User: An arginine juts out beside a hydrophobic patch on my target, a bacterial histidine kinase. How does this nanobody meet it?

Target: MSDFSGRNPAIILVEDEPDILIILHRLMRDLTGGYDIITVNSGADALAQIALRRVPLVITDYNMPGMNGLQLAAAIKETSPDTSVVMITAYATPELEKRAREQRIDYYLPKPFPLDRLEQIVRDVLRK

Starting nanobody: EVQLVESGGGLVQAGGSLRLSCVASGITISDSMMAWYRQPPGNERDWVATILDEATLYADSVKGRFTVSRDNAKNTLYLQMNSLEPEDTATYYCWDNDRKIWGQGTLVTVSS

Predicted complex (target, then binder):
Amino acid sequence: MSDFSGRNPAIILVEDEPDILIILHRLMRDLTGGYDIITVNSGADALAQIALRRVPLVITDYNMPGMNGLQLAAAIKETSPDTSVVMITAYATPELEKRAREQRIDYYLPKPFPLDRLEQIVRDVLRK
Amino acid sequence: EVQLVESGGGLVQAGGSLRLSCVASGITISDSMMAWYRQPPGNERDWVATILDEATLYADSVKGRFTVSRDNAKNTLYLQMNSLEPEDTATYYCWDNDRKIWGQGTLVTVSS
Repeated sequence: MSDFSGRNPAIILVEDEPDILIILHRLMRDLTGGYDIITVNSGADALAQIALRRVPLVITDYNMPGMNGLQLAAAIKETSPDTSVVMITAYATPELEKRAREQRIDYYLPKPFPLDRLEQIVRDVLRK
Repeated sequence: EVQLVESGGGLVQAGGSLRLSCVASGITISDSMMAWYRQPPGNERDWVATILDEATLYADSVKGRFTVSRDNAKNTLYLQMNSLEPEDTATYYCWDNDRKIWGQGTLVTVSS
């Protein structure tokens, strides 16, 4: 455990809709090299991965049982502030967008989303 | 030579239907992430729909009215457009996201 230098960095996808996962996984694979693309079902599993390896990017849904995407983003920023968080949500309201900004979510993207917008976001995040 | 060629556009009354085709040559699109975009007159190109294998995504403005599909035997991408509205007037483009190739476009005009 715990020696990040021996593992590829990871991009974590926290999403349960199959069509979105298929498209996200393909986009991450095509846009990135040298990253492991890890799908998890919960915020807790995402945090466990961040504890084990370098994770420059998490893409998460807002509406998840237990820990929601805002709670996940807050936990990520507290323990791994260099991890960028993109939240994708079907609940795009001005109130949620304001809360996302307060939690320092790097990008907020309503579902459904255009491919070119997501590609641009991922390129911006991973340029760092 | 690699090409994407759209067809099926034209003039249609509001409430009508059209089916667009995008025929690929010089490449096989069966395993590509493919998309439809549209450019309304005087505006930027907007995303319409994406397909990869059986997975599909649609812009909110077309969800429930448009269906993207693919016939791999014909190397052809389709967009079935139902319940057309004047706001759907645009040039429609096929996009191969893997290869970053645009088609030439087909004009759809929806009259009121």

Model: That is target Arg26, which meets all three binding loops (CDRs). CDR2 covers target Ile22 and Ile23, while framework Trp47 rests on the target's Pro112–Pro114 loop. Numbering runs sequentially along each chain. All structures and outcomes here are computed, so experiments might show otherwise.

User: Take that as the template, meaning the best design so far. The L52Y, L57F candidate binds about equally: true or false?

Model: False; predicted binding is far worse. In CDR2, Leu52 touches target Ile22, Ile23 and Arg26, and Leu57 touches target Ile23 and Phe113. The candidate has no reliable pose, perhaps because two aromatic rings crowd this surface.

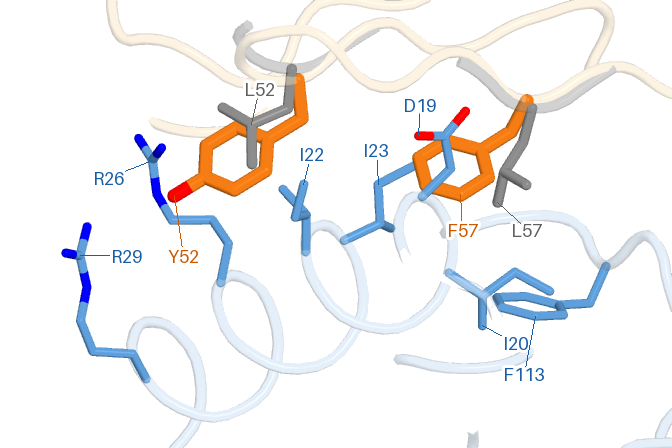
L52Y and L57F overlaid on the template's pose, with old side chains gray, new ones orange and target residues, including Ile23 and Phe113, blue. Here and below, any dashes link polar atoms that lie close in one sampled model; the text follows the consensus of the predictions, so the two can differ.

User: Will the target be bound less tightly after L52K with L57F?

Model: Yes, far less tightly, the prediction says. No convincing complex forms. Lysine may be costly against the target's isoleucines, but its effect cannot be separated from the phenylalanine's.

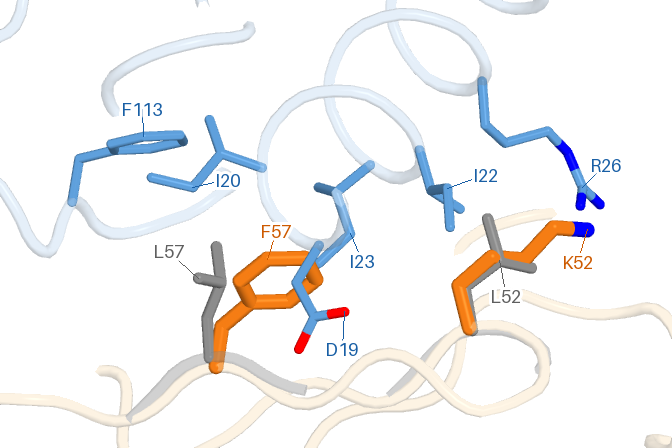
L52K and L57F overlaid near target Ile22, Ile23 and Phe113.

User: Can S32Y with L52V be regarded as beneficial?

Model: No, it is predicted to be very detrimental. CDR1's Ser32 only grazes target Arg26, and the candidate's placement is uncertain. Tyrosine may be too bulky, or valine too short to replace leucine's packing.

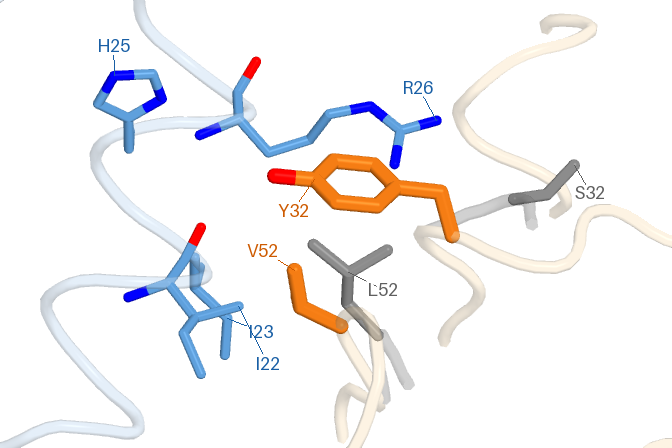
S32Y and L52V overlaid near target Ile23 and Arg26.

User: Is the D31N, A55G candidate a stronger binder?

Model: No, it is modelled as much weaker. In the template, CDR1's Asp31 makes a backbone hydrogen bond to target Arg26, and CDR2's Ala55 nestles against target Asp19, Ile22 and Ile23. The swaps remove a charge and a methyl group, leaving no dependable pose.

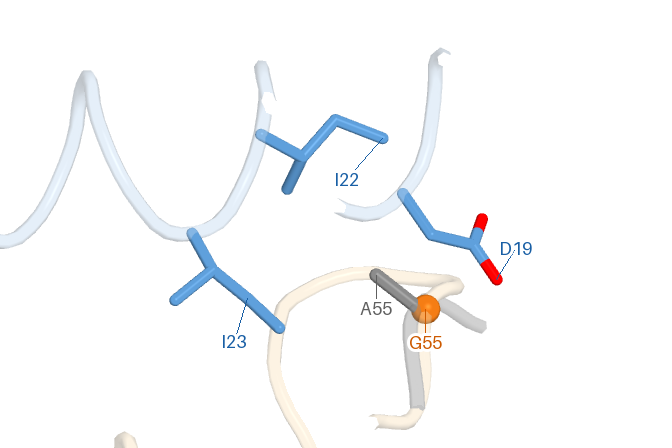
A55G overlaid near target Asp19, Ile22 and Ile23.

User: Tell me whether M33I with D98I improves affinity.

Model: Yes, predicted affinity improves, and this becomes the template. In CDR1, Ile33 keeps methionine's contacts with target Arg26, Leu27 and Leu115, though not Ile23; binder Thr50 also loses target Leu115. CDR3's Asp98 has a salt bridge to target Arg26 but lies near target Asp30, whereas Ile98 simply rests against Asp30. Relieving that repulsion may help, though neither swap is tested alone.

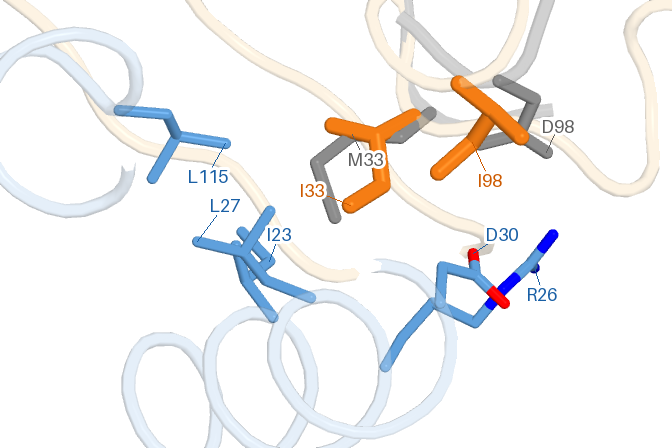
M33I and D98I beside target Arg26, Leu27, Asp30 and Leu115.

User: Gain, loss or no change from S32Y with A55T?

Model: A large predicted loss. The candidate cannot be placed with confidence. Both side chains grow, and branched threonine may not fit where binder Ala55 meets the target helix.

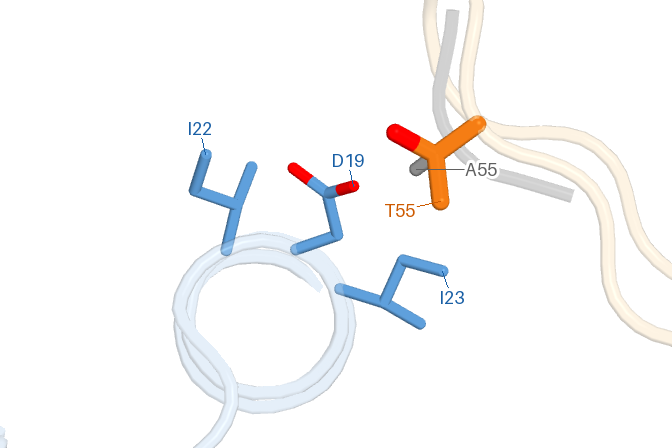
A55T beside target Asp19, Ile22 and Ile23.

User: L57M leaves binding about the same: true or false?

Model: False; computed binding is better, so the swap joins the template. Binder Leu57, by now against target Ile20 and Ile23, gives way to a methionine against target Pro112 and Phe113. A longer, flexible chain plausibly reaches that loop more easily.

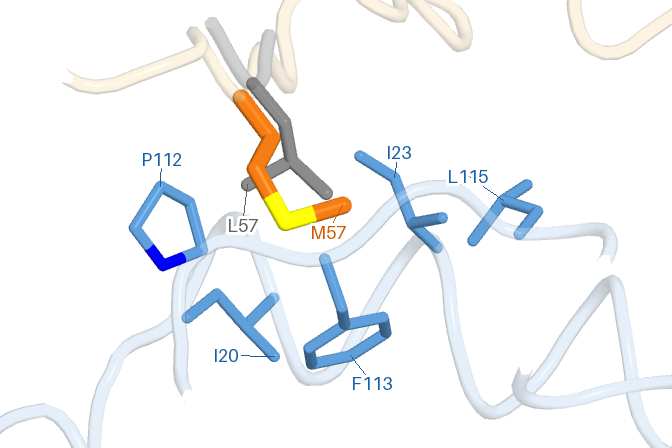
L57M among target Ile20, Ile23, Pro112 and Phe113.

User: Does T50L loosen binding?

Model: Yes, greatly, in the prediction. CDR2's Thr50 again touches target Leu115 in this template, and leucine adds target Ile23. However, binder Ile33, Trp47 and Asp60 lose target Leu115, Pro114 and Pro112, respectively. The extra bulk seems to prop the interface apart.

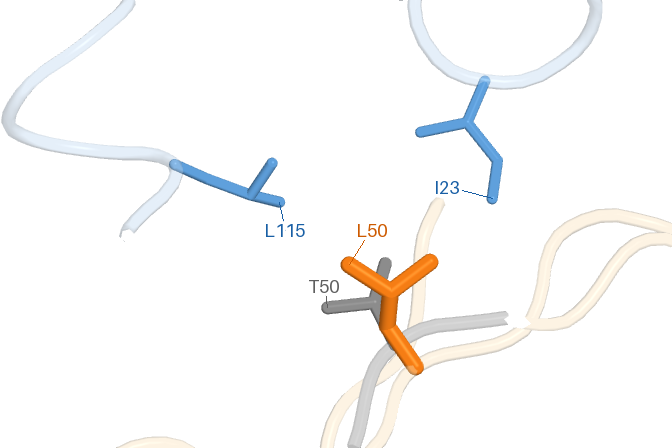
T50L beside target Ile23 and Leu115.

User: Is L52P beneficial for engaging the target?

Model: No, it is expected to be highly detrimental. No trustworthy pose remains. Proline probably sacrifices leucine's reach to target Ile22, Ile23 and Arg26, and may distort CDR2.

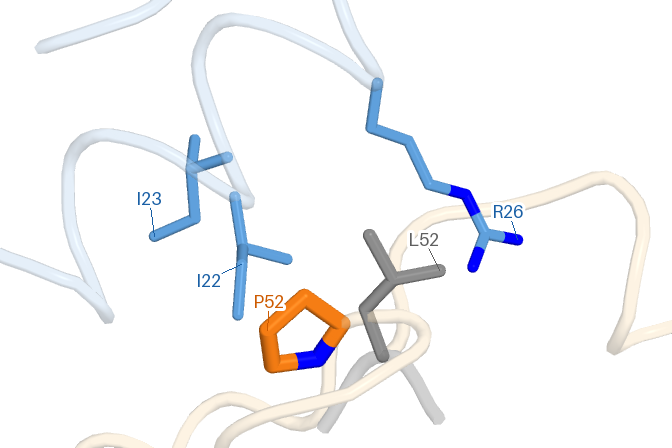
L52P beside target Ile22, Ile23 and Arg26.

User: Does D31Y with I98L make a stronger binder?

Model: No, a far weaker one, as modelled. The swaps alter binder Asp31, whose backbone bonds to target Arg26, and binder Ile98, which lies against target Asp30. Without a credible pose, contacts cannot say which matters.

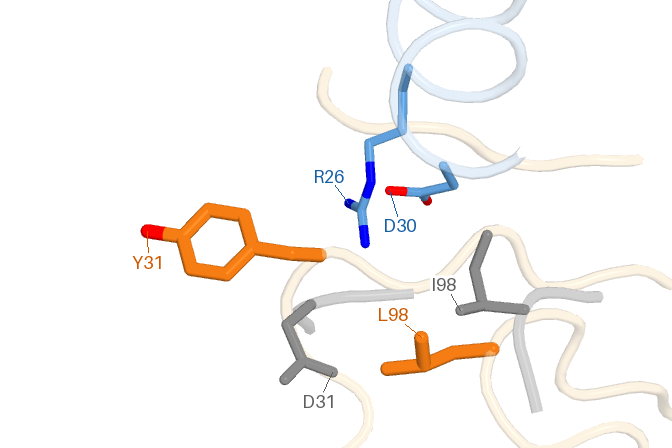
D31Y and I98L overlaid near target Arg26 and Asp30.

User: Does affinity improve with S32A and I33R?

Model: Yes, computed affinity rises, and both enter the template. Binder Ala32, like serine, only skims target Arg26. Binder Arg33 retains isoleucine's packing on target Arg26, Leu27 and Leu115 and adds salt bridges to target Asp30 and Glu119. Its long stem and charged tip appear to suit a greasy patch edged with acids.

Elsewhere, binder Asp53 gains a salt bridge to target Arg26, while binder Glu54 and Met57 pick up target Ile22 and Ile23, respectively. Binder Leu52, Asn97 and Ile98 let go of target Ile22, Glu119 and Asp30, in that order.

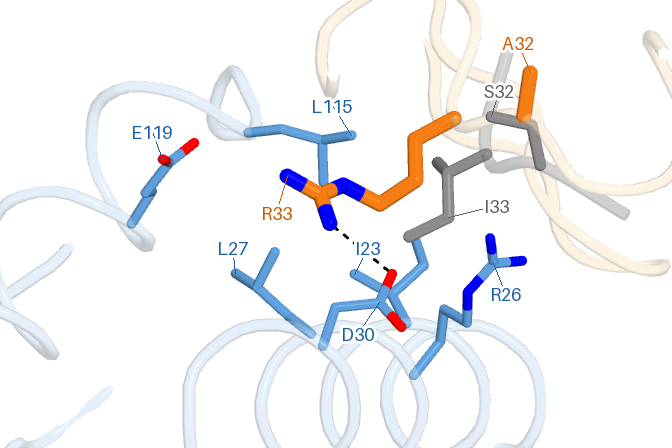
S32A and I33R near target Arg26, Asp30, Leu115 and Glu119.

User: R33S: gain, loss or no change?

Model: A large computed loss. Serine gives up both salt bridges and scarcely reaches target Leu115, while binder Asn97 loses target Leu115 and Asp116. This lone swap suggests that the arginine anchors the interface.

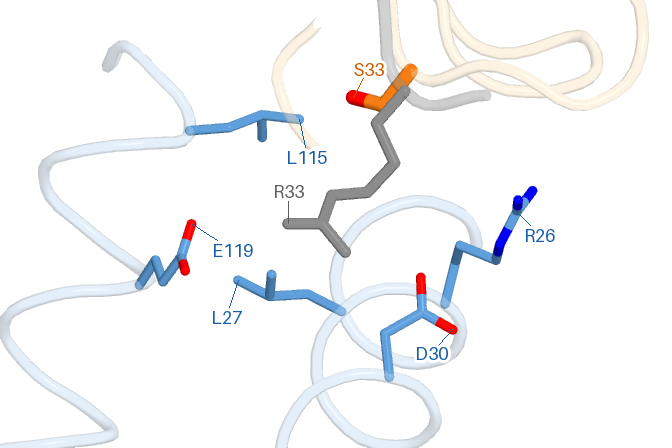
R33S near target Asp30, Leu115 and Glu119.

User: The T56V, K100R candidate matches the template: true or false?

Model: False; it is predicted to bind far worse. CDR3's Arg100 keeps lysine's salt bridges to target Asp116 and Glu119. But CDR2's Val56 lacks threonine's backbone hydrogen bond to target Asp19, and binder Arg33 slips off target Arg26. A shifted loop could be responsible, though neither swap is isolated.

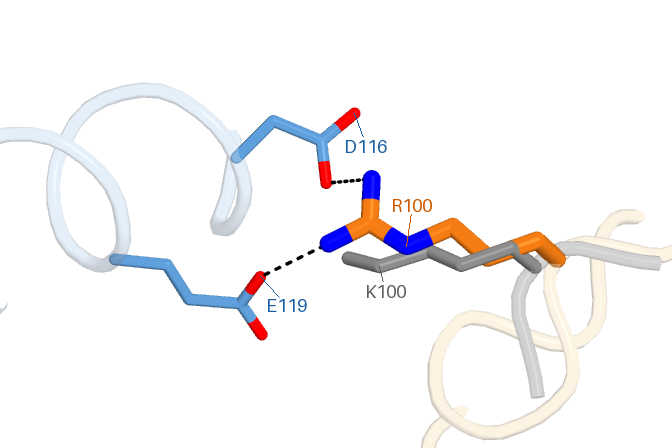
K100R beside target Asp116 and Glu119.

User: Is the target held less tightly after A32Y with Y58F?

Model: Yes, much less, by prediction. Binder Ala32 and CDR2's Tyr58 merely brush target Arg26 and Pro112, respectively, and the new pose is unreliable, so contacts explain little.

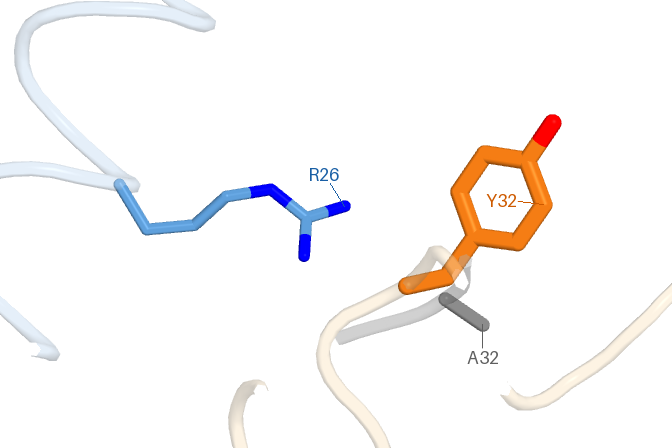
A32Y overlaid near target Arg26.

User: Can R33K count as beneficial?

Model: No, it is modelled as severely detrimental. The charge stays, yet no clear pose emerges. Lysine's single amine may be unable to span target Asp30 and Glu119 as arginine's broad guanidinium does.

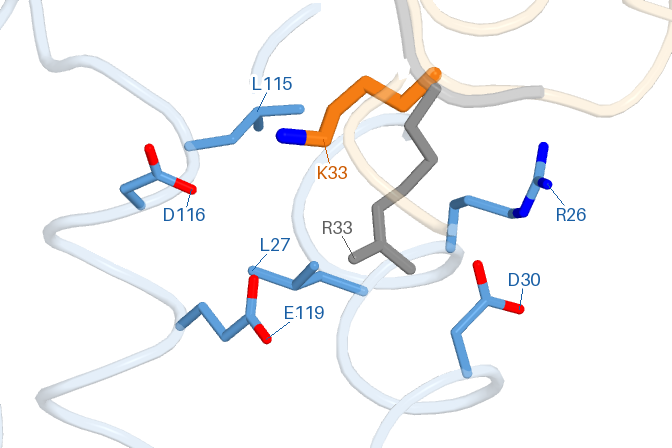
R33K overlaid near target Asp30, Leu115 and Glu119.

User: Is the L52F, A59V candidate stronger?

Model: No, it is predicted to be far weaker. Binder Phe52 keeps target Ile23 and Arg26 and adds target Leu27 and Leu115, while CDR2's position 59 still hardly meets target Pro112. However, binder Asp31 and Thr56 lose their backbone hydrogen bonds, and binder Arg33 leaves target Arg26. The ring may gain contacts by displacing its neighbours.

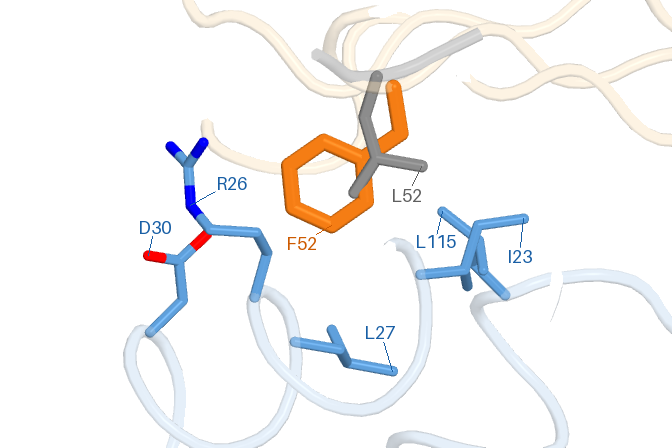
L52F among target Ile23, Arg26, Leu27 and Leu115.

User: Which design comes out best?

Model: The one carrying S32A, M33R, L57M and D98I, which has a confident modelled interface and far better predicted binding than the start.

Final nanobody: EVQLVESGGGLVQAGGSLRLSCVASGITISDARMAWYRQPPGNERDWVATILDEATMYADSVKGRFTVSRDNAKNTLYLQMNSLEPEDTATYYCWDNIRKIWGQGTLVTVSS

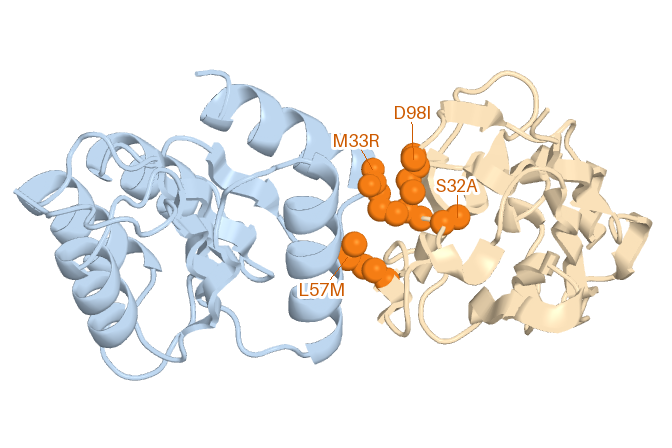
The final complex, with the target pale blue, the binder pale orange and side chains that differ from the start as orange spheres.

User: What does this target want from a binder?

Model: The predictions favor hydrophobic packing bordered by complementary charges. On the binder, that means arginine at 33 to bridge target Asp30 and Glu119, leucine at 52 against target Ile23 and Arg26, and flexible methionine at 57 joining Trp47 on the target's loop. Binder Asp53 and Lys100 supply further salt bridges, and Asp31 and Thr56 backbone hydrogen bonds. Modest side chains appear to suit 50 and 55, and removing the acid at 98 may help.

They disfavor serine or lysine at 33, leucine at 50 and proline at 52. Every other replacement of Leu52, and every tyrosine at 32, also fares badly, though always alongside another swap. Added bulk looks unfavorable wherever its new contacts displace existing ones.